Variants of a minibinder against a DUF4440 domain-containing protein

The target is a DUF4440 domain-containing protein from unclassified Gemmatimonadota.

Target sequence: MPRVCRVVAIWGLMLLPAARADAQSTLPDAASRAKQALLAHDAQALVGQSSNLLLQIPGADPSSPLGRAQAVELLGRYLRGAEERGLDITVIREVEPGKGFVELTRRYVVSGTAEVRRETLFLGYRLESKEWRLAELRSAP

Starting binder sequence: MSGREFVRAYLERIRRRLEAARRRFREARADGGVSEERVEELREAAERWRLFYEEFQEFYASR

Here is the predicted structure of the unmutated complex.
């Protein structure tokens, strides 16, 4: 009887998938939201609730963790000079429990120019209080 | 693939990108037809990949 009861319980659990999906923020969801924020140049959405963010971008000092407001200002400044042409998520990986890694390839044009440029964005995430929060953002052309 | 195997494989991929960026810089510097501005751009690109490689090791290898 235990297998029949457990099969029924598994069936019931499968009938409530939305509740399970809503109970946890996933790394793919965090990556998707970061992509949307980057395309919209929404630095506030990109930083989210991160309070100790390392930035390796032009104009930032990667040796100094930033508070939320500082990170928003620097990322906003970084993005403002460009027009987005595309952004592809190329890696989403929880490399160990609570440590997430996301890679994106960015295509953009510097305002006032016509050349399409590319850079790789590396986003490090930490799982805190059941939410994936951005801990690092780095770029390399 | 395990998390440790992924980190090792990804570090190798980053290392190859760093080597490629360094090669582009060296080739451009040796080519008398490449502008000083372009050579400096390639130097900075190689430096950004070096920092990325080192910080990735620190982020995923520590603690």
């Amino acid at each position: 009887m235990p297998r029949v009861c457990r099969v029924v319980a598994i069936w019931g659990l499968m009938l409530l998938p939305a509740a399970r999906a809503d109970a946890q923020s996933t790394l793919p969801d965090a990556a998707s939201r970061a992509k949307q924020a980057l395309l919209a140049h929404d630095a506030q959405a990109l930083v989210g609730q991160s309070s100790n963010l390392l930035l390796q971008i032009p104009g930032a000092d990667p040796s100094s963790p930033l508070g939320r407001a500082q990170a928003v200002e620097l990322l906003g400044r970084y993005l403002r000079g460009a027009e987005e042409r595309g952004l592809d998520i190329t890696v989403i990986r929880e490399v160990e429990p609570g440590k997430g890694f996301v890679e994106l390839t960015r295509r953009y044009v510097v305002s006032g120019t016509a050349e399409v440029r590319r850079e790789t964005l590396f986003l490090g995430y930490r799982l805190e209080s059941k939410e994936w929060r951005l801990a690092e953002l780095r770029s390399a052309p | 693939m395990s998390g440790r195997e992924f980190v090792r494989a990804y570090l190798e991929r980053i290392r190859r990108r760093l080597e490629a960026a360094r090669r582009r810089f060296r080739e451009a510097r040796a080519d008398g037809g490449v502008s000083e501005e372009r050579v400096e751009e390639l130097r900075e690109a190689a430096e950004r990949w070096r920092l990325f490689y080192e910080e990735f090791q620190e982020f995923y290898a520590s603690r």

All structures and binding outcomes here are computed predictions, and none has been measured in an experiment.

The starting binder is the incumbent, the design to beat, and the first swap made in it is L51V. Leu51, on the binder's second helix, only grazes the target's Gln56. Predicted affinity is essentially unchanged, so the incumbent stays. Val51 rests more fully against Gln56, but a small hydrocarbon group beside a polar residue probably adds little.

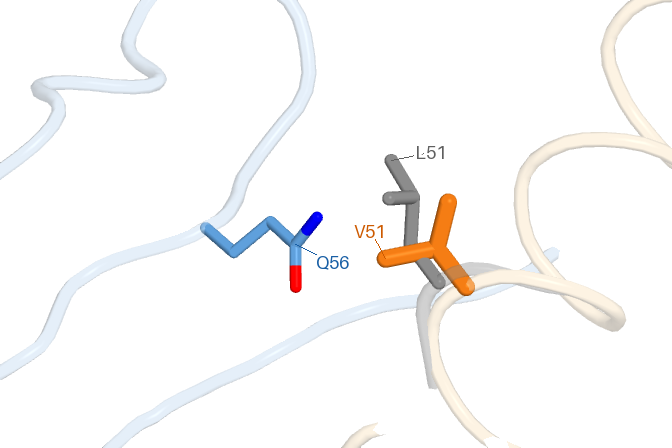
The L51V swap beside the target's Gln56, with the old side chain in gray, the new one in orange and the target residue in blue. Dashes in these pictures mark polar contacts in a single prediction; the discussion ignores those that don't recur across predictions.

E41R reverses a charge on the same helix, where Glu41 forms a salt bridge with the target's Arg117. The variant comes out level in the prediction and is set aside. Arg41 now puts a positive charge near Arg117, while the binder's Tyr60 gains a hydrogen bond to the target's Glu136. The bridge may be worth little, as is common when water competes for the charges, or the new bond may offset its loss.

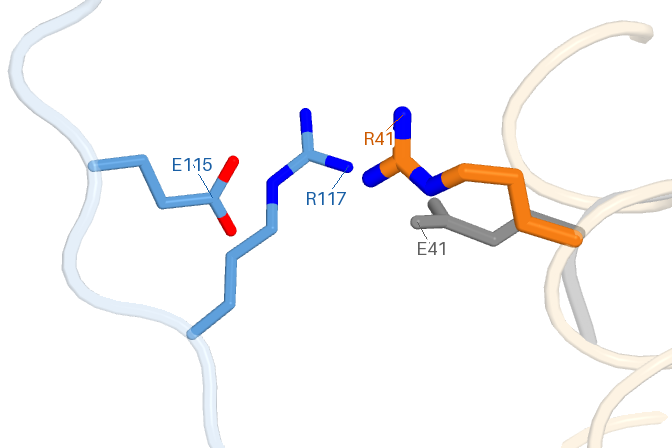
The E41R swap with the target's Glu115 and Arg117.

Y10F removes a hydroxyl from the binder's first helix. Tyr10 lies against the target's Phe101 and Glu103 and hydrogen-bonds to that glutamate. This variant is predicted to bind worse, and Tyr10 is kept. Phe10 touches the target's Phe101 and Phe122 but cannot bond to Glu103. Elsewhere, the binder's Glu41 and Trp49 lose their respective contacts with the target's Arg117 and Thr120. The hydroxyl probably both satisfies the carboxylate and helps seat the binder.

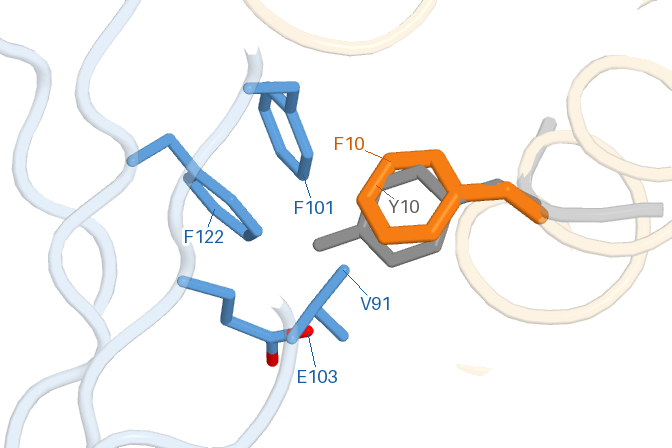
The Y10F swap among the target's Val91, Phe101, Glu103 and Phe122.

Y60F makes the same chemical change on the second helix, where Tyr60 contacts the target's Val95 and Phe101 and hydrogen-bonds to the backbone of Gly100. Predicted affinity increases, and the variant becomes the incumbent. Phe60 gives up that bond, keeps both hydrophobic neighbors and also settles against the target's Lys99 and Gly100. A hydroxyl must shed water to enter an interface, and this one may not have repaid the cost. The same swap can therefore go opposite ways in different surroundings.

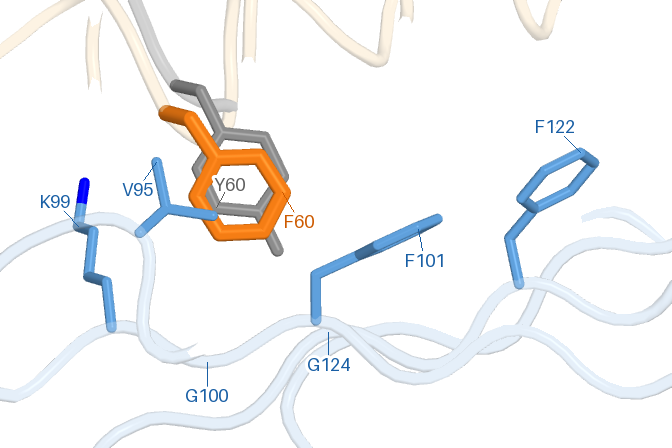
The Y60F swap with target residues including Val95, Lys99, Gly100 and Phe101.

With Phe60 in place, R63P alters the binder's C-terminal loop, where Arg63 sits near the target's Lys99, another positive residue. The variant comes out ahead in the prediction and takes over as incumbent. The backbone of Pro63 hydrogen-bonds to the target's Arg126, and the neighboring Ser62 gains a bond to it too, although the binder's Ser2 loses its backbone bond to the target's Arg93. Relief of charge repulsion is a plausible cause, and proline's rigidity may also steady the tail.

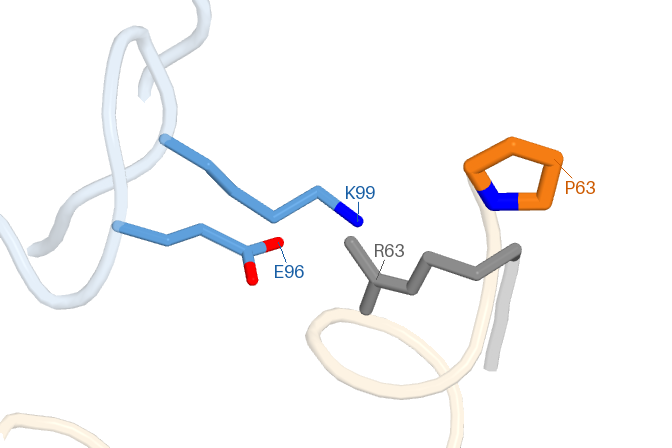
The R63P swap with the target's Glu96 and Lys99.

R48K exchanges one positive side chain for another on the second helix. In the incumbent, Arg48 touches the target's Pro58 and Pro141, forms a salt bridge with Glu119, hydrogen-bonds to Ser139 and has a backbone hydrogen bond with Gln56. Predicted binding holds steady, and the swap is not adopted. Lys48 retains the Gln56 bond and lies against the target's Ala140 and Pro141, but the Glu119 and Ser139 links disappear, as does the bond from the binder's Ser62 to the target's Arg126. The arginine's polar network seems to matter less than its appearance suggests.

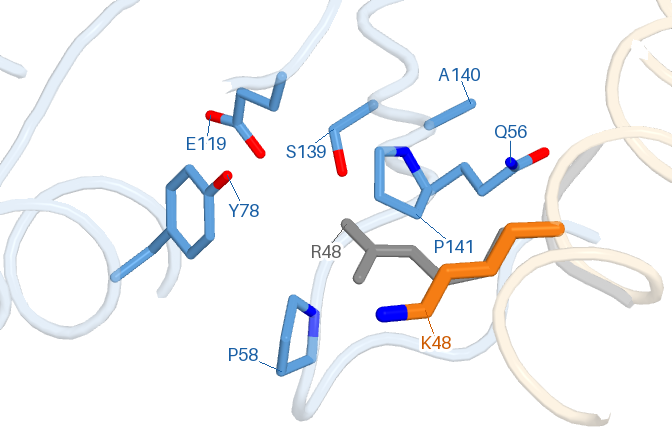
The R48K swap with target residues including Gln56, Glu119, Ser139 and Pro141.

One position along, W49M replaces a broad ring system with a flexible chain. Trp49 covers the target's Thr120, Phe122 and Ala140 and hydrogen-bonds to the backbone of Pro141. Predicted affinity decreases, so tryptophan stays. Met49 reaches only Pro141, and contacts shift elsewhere: the binder's Arg17 picks up a bond to the Pro141 backbone, for example, while its Arg48 loses the bond with the target's Gln56. In this incumbent, at least, the rearrangement apparently cannot make up for the missing ring.

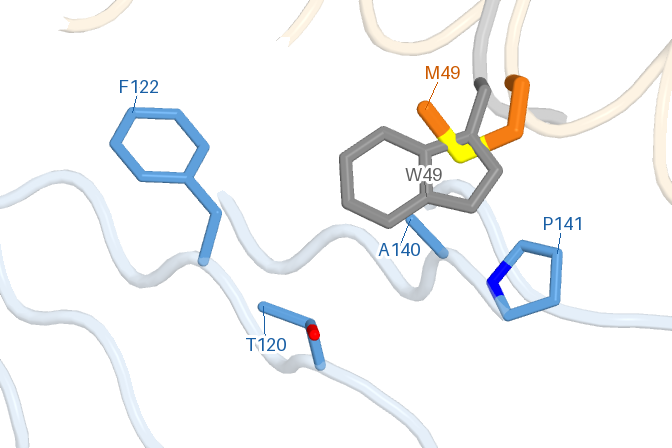
The W49M swap with the target's Thr120, Phe122, Ala140 and Pro141.

F56L puts a smaller, branched side chain on the second helix, where Phe56 leans on the target's Phe101. The variant is predicted to bind far better and becomes the incumbent, carrying Phe60 and Pro63 with it. Leu56 meets the target's Phe122 instead. The binder's Phe52 now also reaches the target's Ser139 and Ala140, and its Phe59 trades contact with the target's Tyr125 for Phe122. The binder's Arg48 loses its backbone-mediated bonds with the target's Gln56 and Ser139. A likely reading is that the bulkier ring kept its neighbors from settling onto the target's strands.

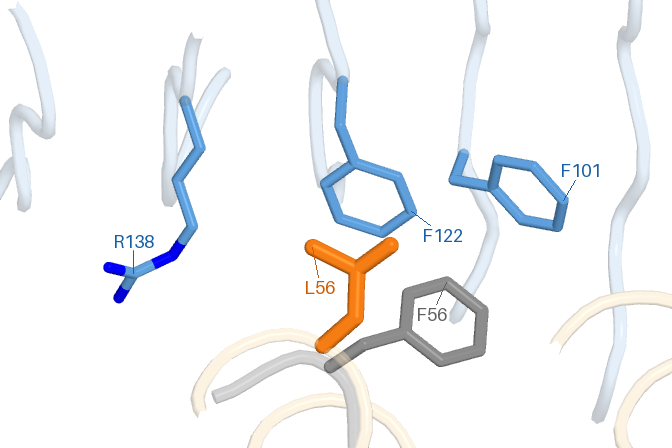
The F56L swap with the target's Phe101, Phe122 and Arg138.

R48Q removes the charge from the binder's Arg48, which now touches the target's Pro58 and Pro141 and hydrogen-bonds to Ser139. The prediction puts this variant on a par with the incumbent, which stands. Gln48 keeps only the Pro141 contact, and the binder's Phe59 adds one with the target's Gly100. Together with the lysine result, this suggests that the position needs neither arginine's shape nor its charge.

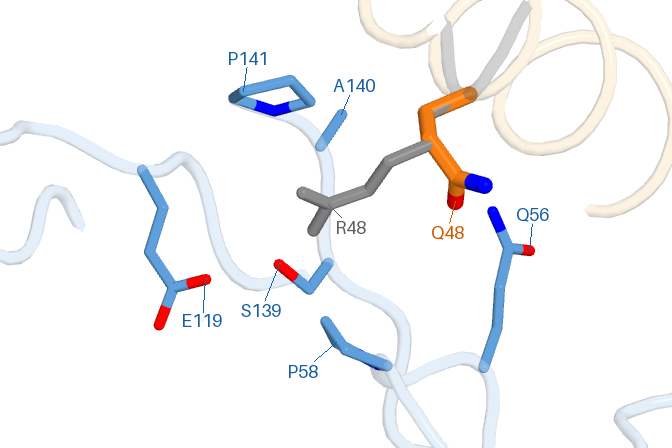
The R48Q swap with target residues including Pro58, Ser139 and Pro141.

On the first helix, F6V shrinks Phe6, whose ring spans the target's Val91, Arg93 and Phe101. There is no real change in predicted affinity, and Phe6 remains. Val6 touches Arg93 alone, and the binder's Met1 loses its backbone bond to that arginine. The ring's wider reach appears to be dispensable.

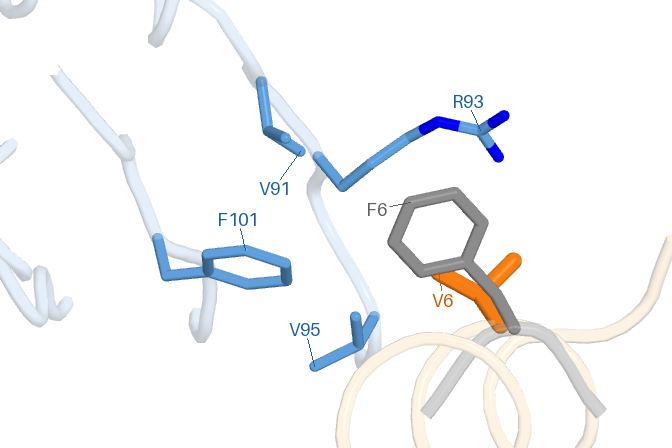
The F6V swap with the target's Val91, Arg93, Val95 and Phe101.

R24E reverses a charge farther along the first helix, where Arg24 makes no lasting contact with the target. The variant ties with the incumbent in the prediction and is not carried forward. Glu24 finds no steady partner either, so the position probably lies too far from the target for its charge to count.

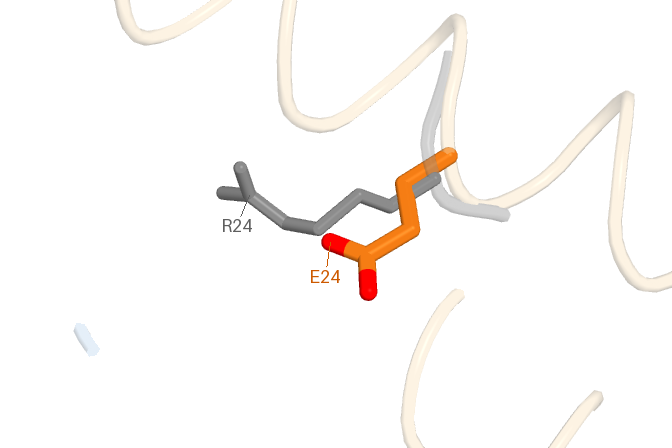
The R24E swap, with no target residue near enough to be drawn.

F6L places a leucine where the binder's Phe6 meets the target's Val91, Arg93 and Phe101. It is predicted to bind about as well as the incumbent, which is retained. Like valine, Leu6 contacts only Arg93, and the backbone bond from the binder's Met1 again goes missing. The agreement strengthens the inference that an aromatic ring is optional here.

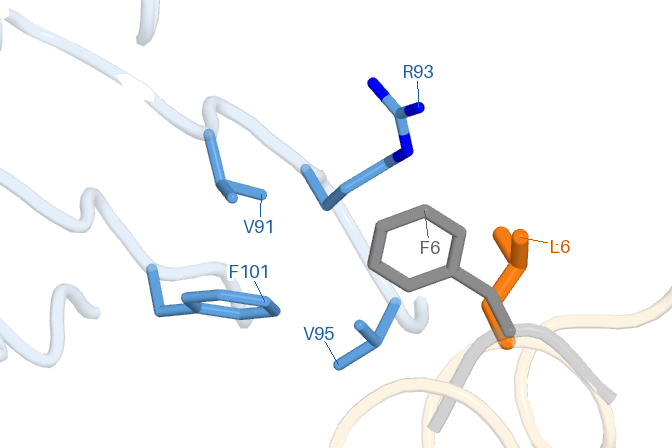
The F6L swap beside the target's Val91, Arg93, Val95 and Phe101.

R17K shortens a positive side chain on the first helix, where Arg17 hydrogen-bonds to the target's Thr120. Predicted affinity stays about where it was, and arginine is kept. Lys17 has no persistent contact with the target. A bond made by a long, flexible side chain may return little more than it costs to hold that chain still.

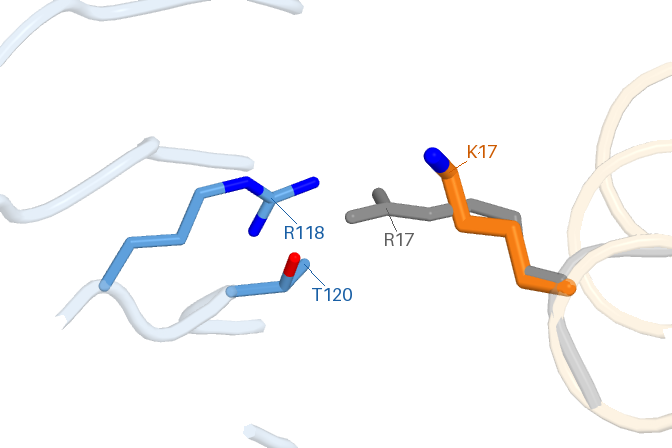
The R17K swap with the target's Arg118 and Thr120.

W49L replaces the binder's Trp49, which in this incumbent lies against the target's Thr120, Ala140 and Pro141 and bonds to the Pro141 backbone. The variant comes out neither ahead nor behind in the prediction, so Trp49 stays. Leu49 merely brushes Ala140 and Pro141, while the binder's Arg17 takes up a bond to the Pro141 backbone. That bond also appears with methionine, so the contacts do not explain why the two swaps fare differently. Leucine may suit the site better, or the arrival of Leu56 may have made the tryptophan less important.

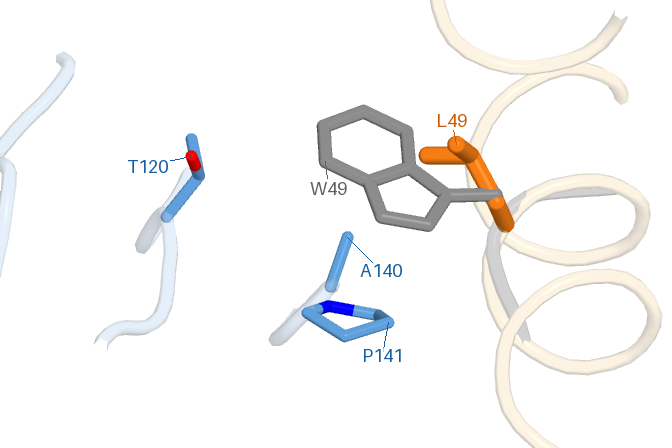
The W49L swap with the target's Thr120, Ala140 and Pro141.

F6Y adds a hydroxyl to the binder's Phe6, the ring resting on the target's Val91, Arg93 and Phe101. Predicted binding is much the same, leaving the incumbent in place. Tyr6 holds on to Arg93 and Phe101, loses Val91 and gains no hydrogen bond. The site seems tolerant of added polarity as well as reduced size.

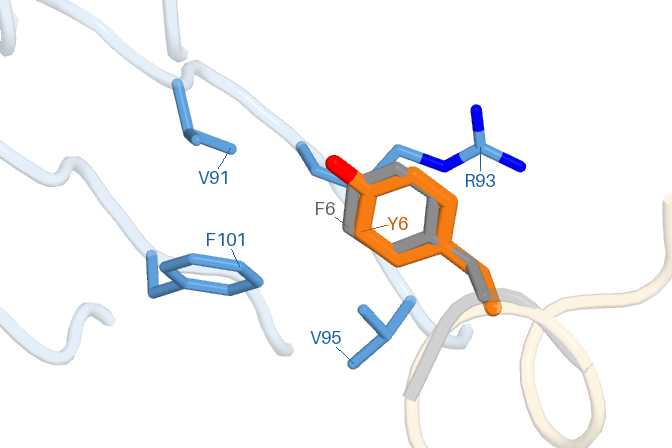
The F6Y swap among the target's Val91, Arg93, Val95 and Phe101.

F59Y adds a hydroxyl on the second helix, where Phe59 nestles against the target's Lys99, Phe122, Gly124 and Glu136 and makes a backbone hydrogen bond with Lys99. The prediction shows no clear difference, and the incumbent holds. Tyr59 preserves those contacts and adds hydrogen bonds to the target's backbone at Gly100 and Tyr125, while the binder's Ser62 loses its bond to the target's Arg126. The new bonds may only balance that loss and the cost of taking the hydroxyl out of water.

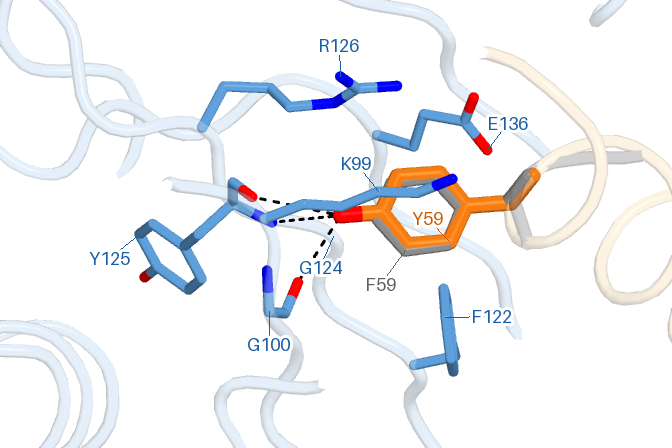
The F59Y swap with target residues including Lys99, Gly100, Phe122, Gly124 and Tyr125.

The best design overall combines F56L, Y60F and R63P. It is predicted to bind far better than the starting binder, and its interface is modelled with confidence.

Final binder sequence: MSGREFVRAYLERIRRRLEAARRRFREARADGGVSEERVEELREAAERWRLFYEELQEFFASP

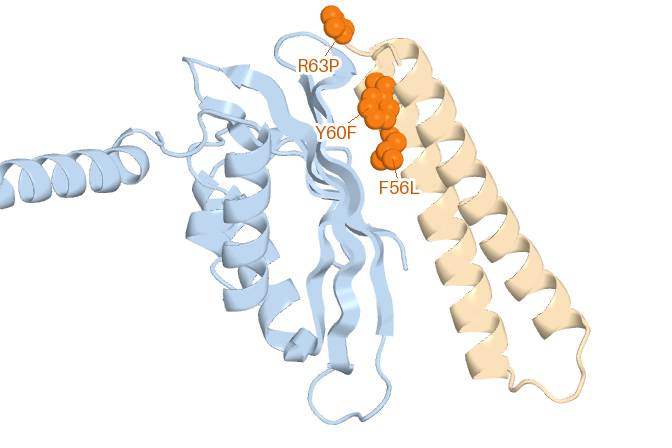
The whole final complex, with the target in pale blue, the binder in pale orange and the side chains changed by F56L, Y60F and R63P as orange spheres.

Against this target, the predictions favor a well-fitted hydrophobic face on the binder's second helix, with Phe52, Leu56, Phe59 and Phe60 gathered around the target's Phe122. Leucine is strongly preferred to phenylalanine at binder position 56, phenylalanine is preferred to tyrosine at 60, and either ring serves at 59. The binder's Phe52 is never varied, nor is its Glu55, which pairs with the target's Arg138, so their value rests on modelled contacts alone. On the first helix, the predictions favor tyrosine at position 10, bonded to the target's Glu103. At position 63 they favor proline, with the tail bonded to the target's Arg126.

The choices the predictions discourage are removing the hydroxyl from the binder's Tyr10, ending the tail with an arginine near the target's Lys99, and using methionine at binder position 49, where tryptophan works and leucine matches it in a design carrying Leu56. Binder positions 6, 17, 24, 41, 48 and 51 accept the swaps tried with little predicted effect. Across the series, predicted affinity seems to depend more on how each side chain fits its surroundings than on adding bulk or hydrogen bonds.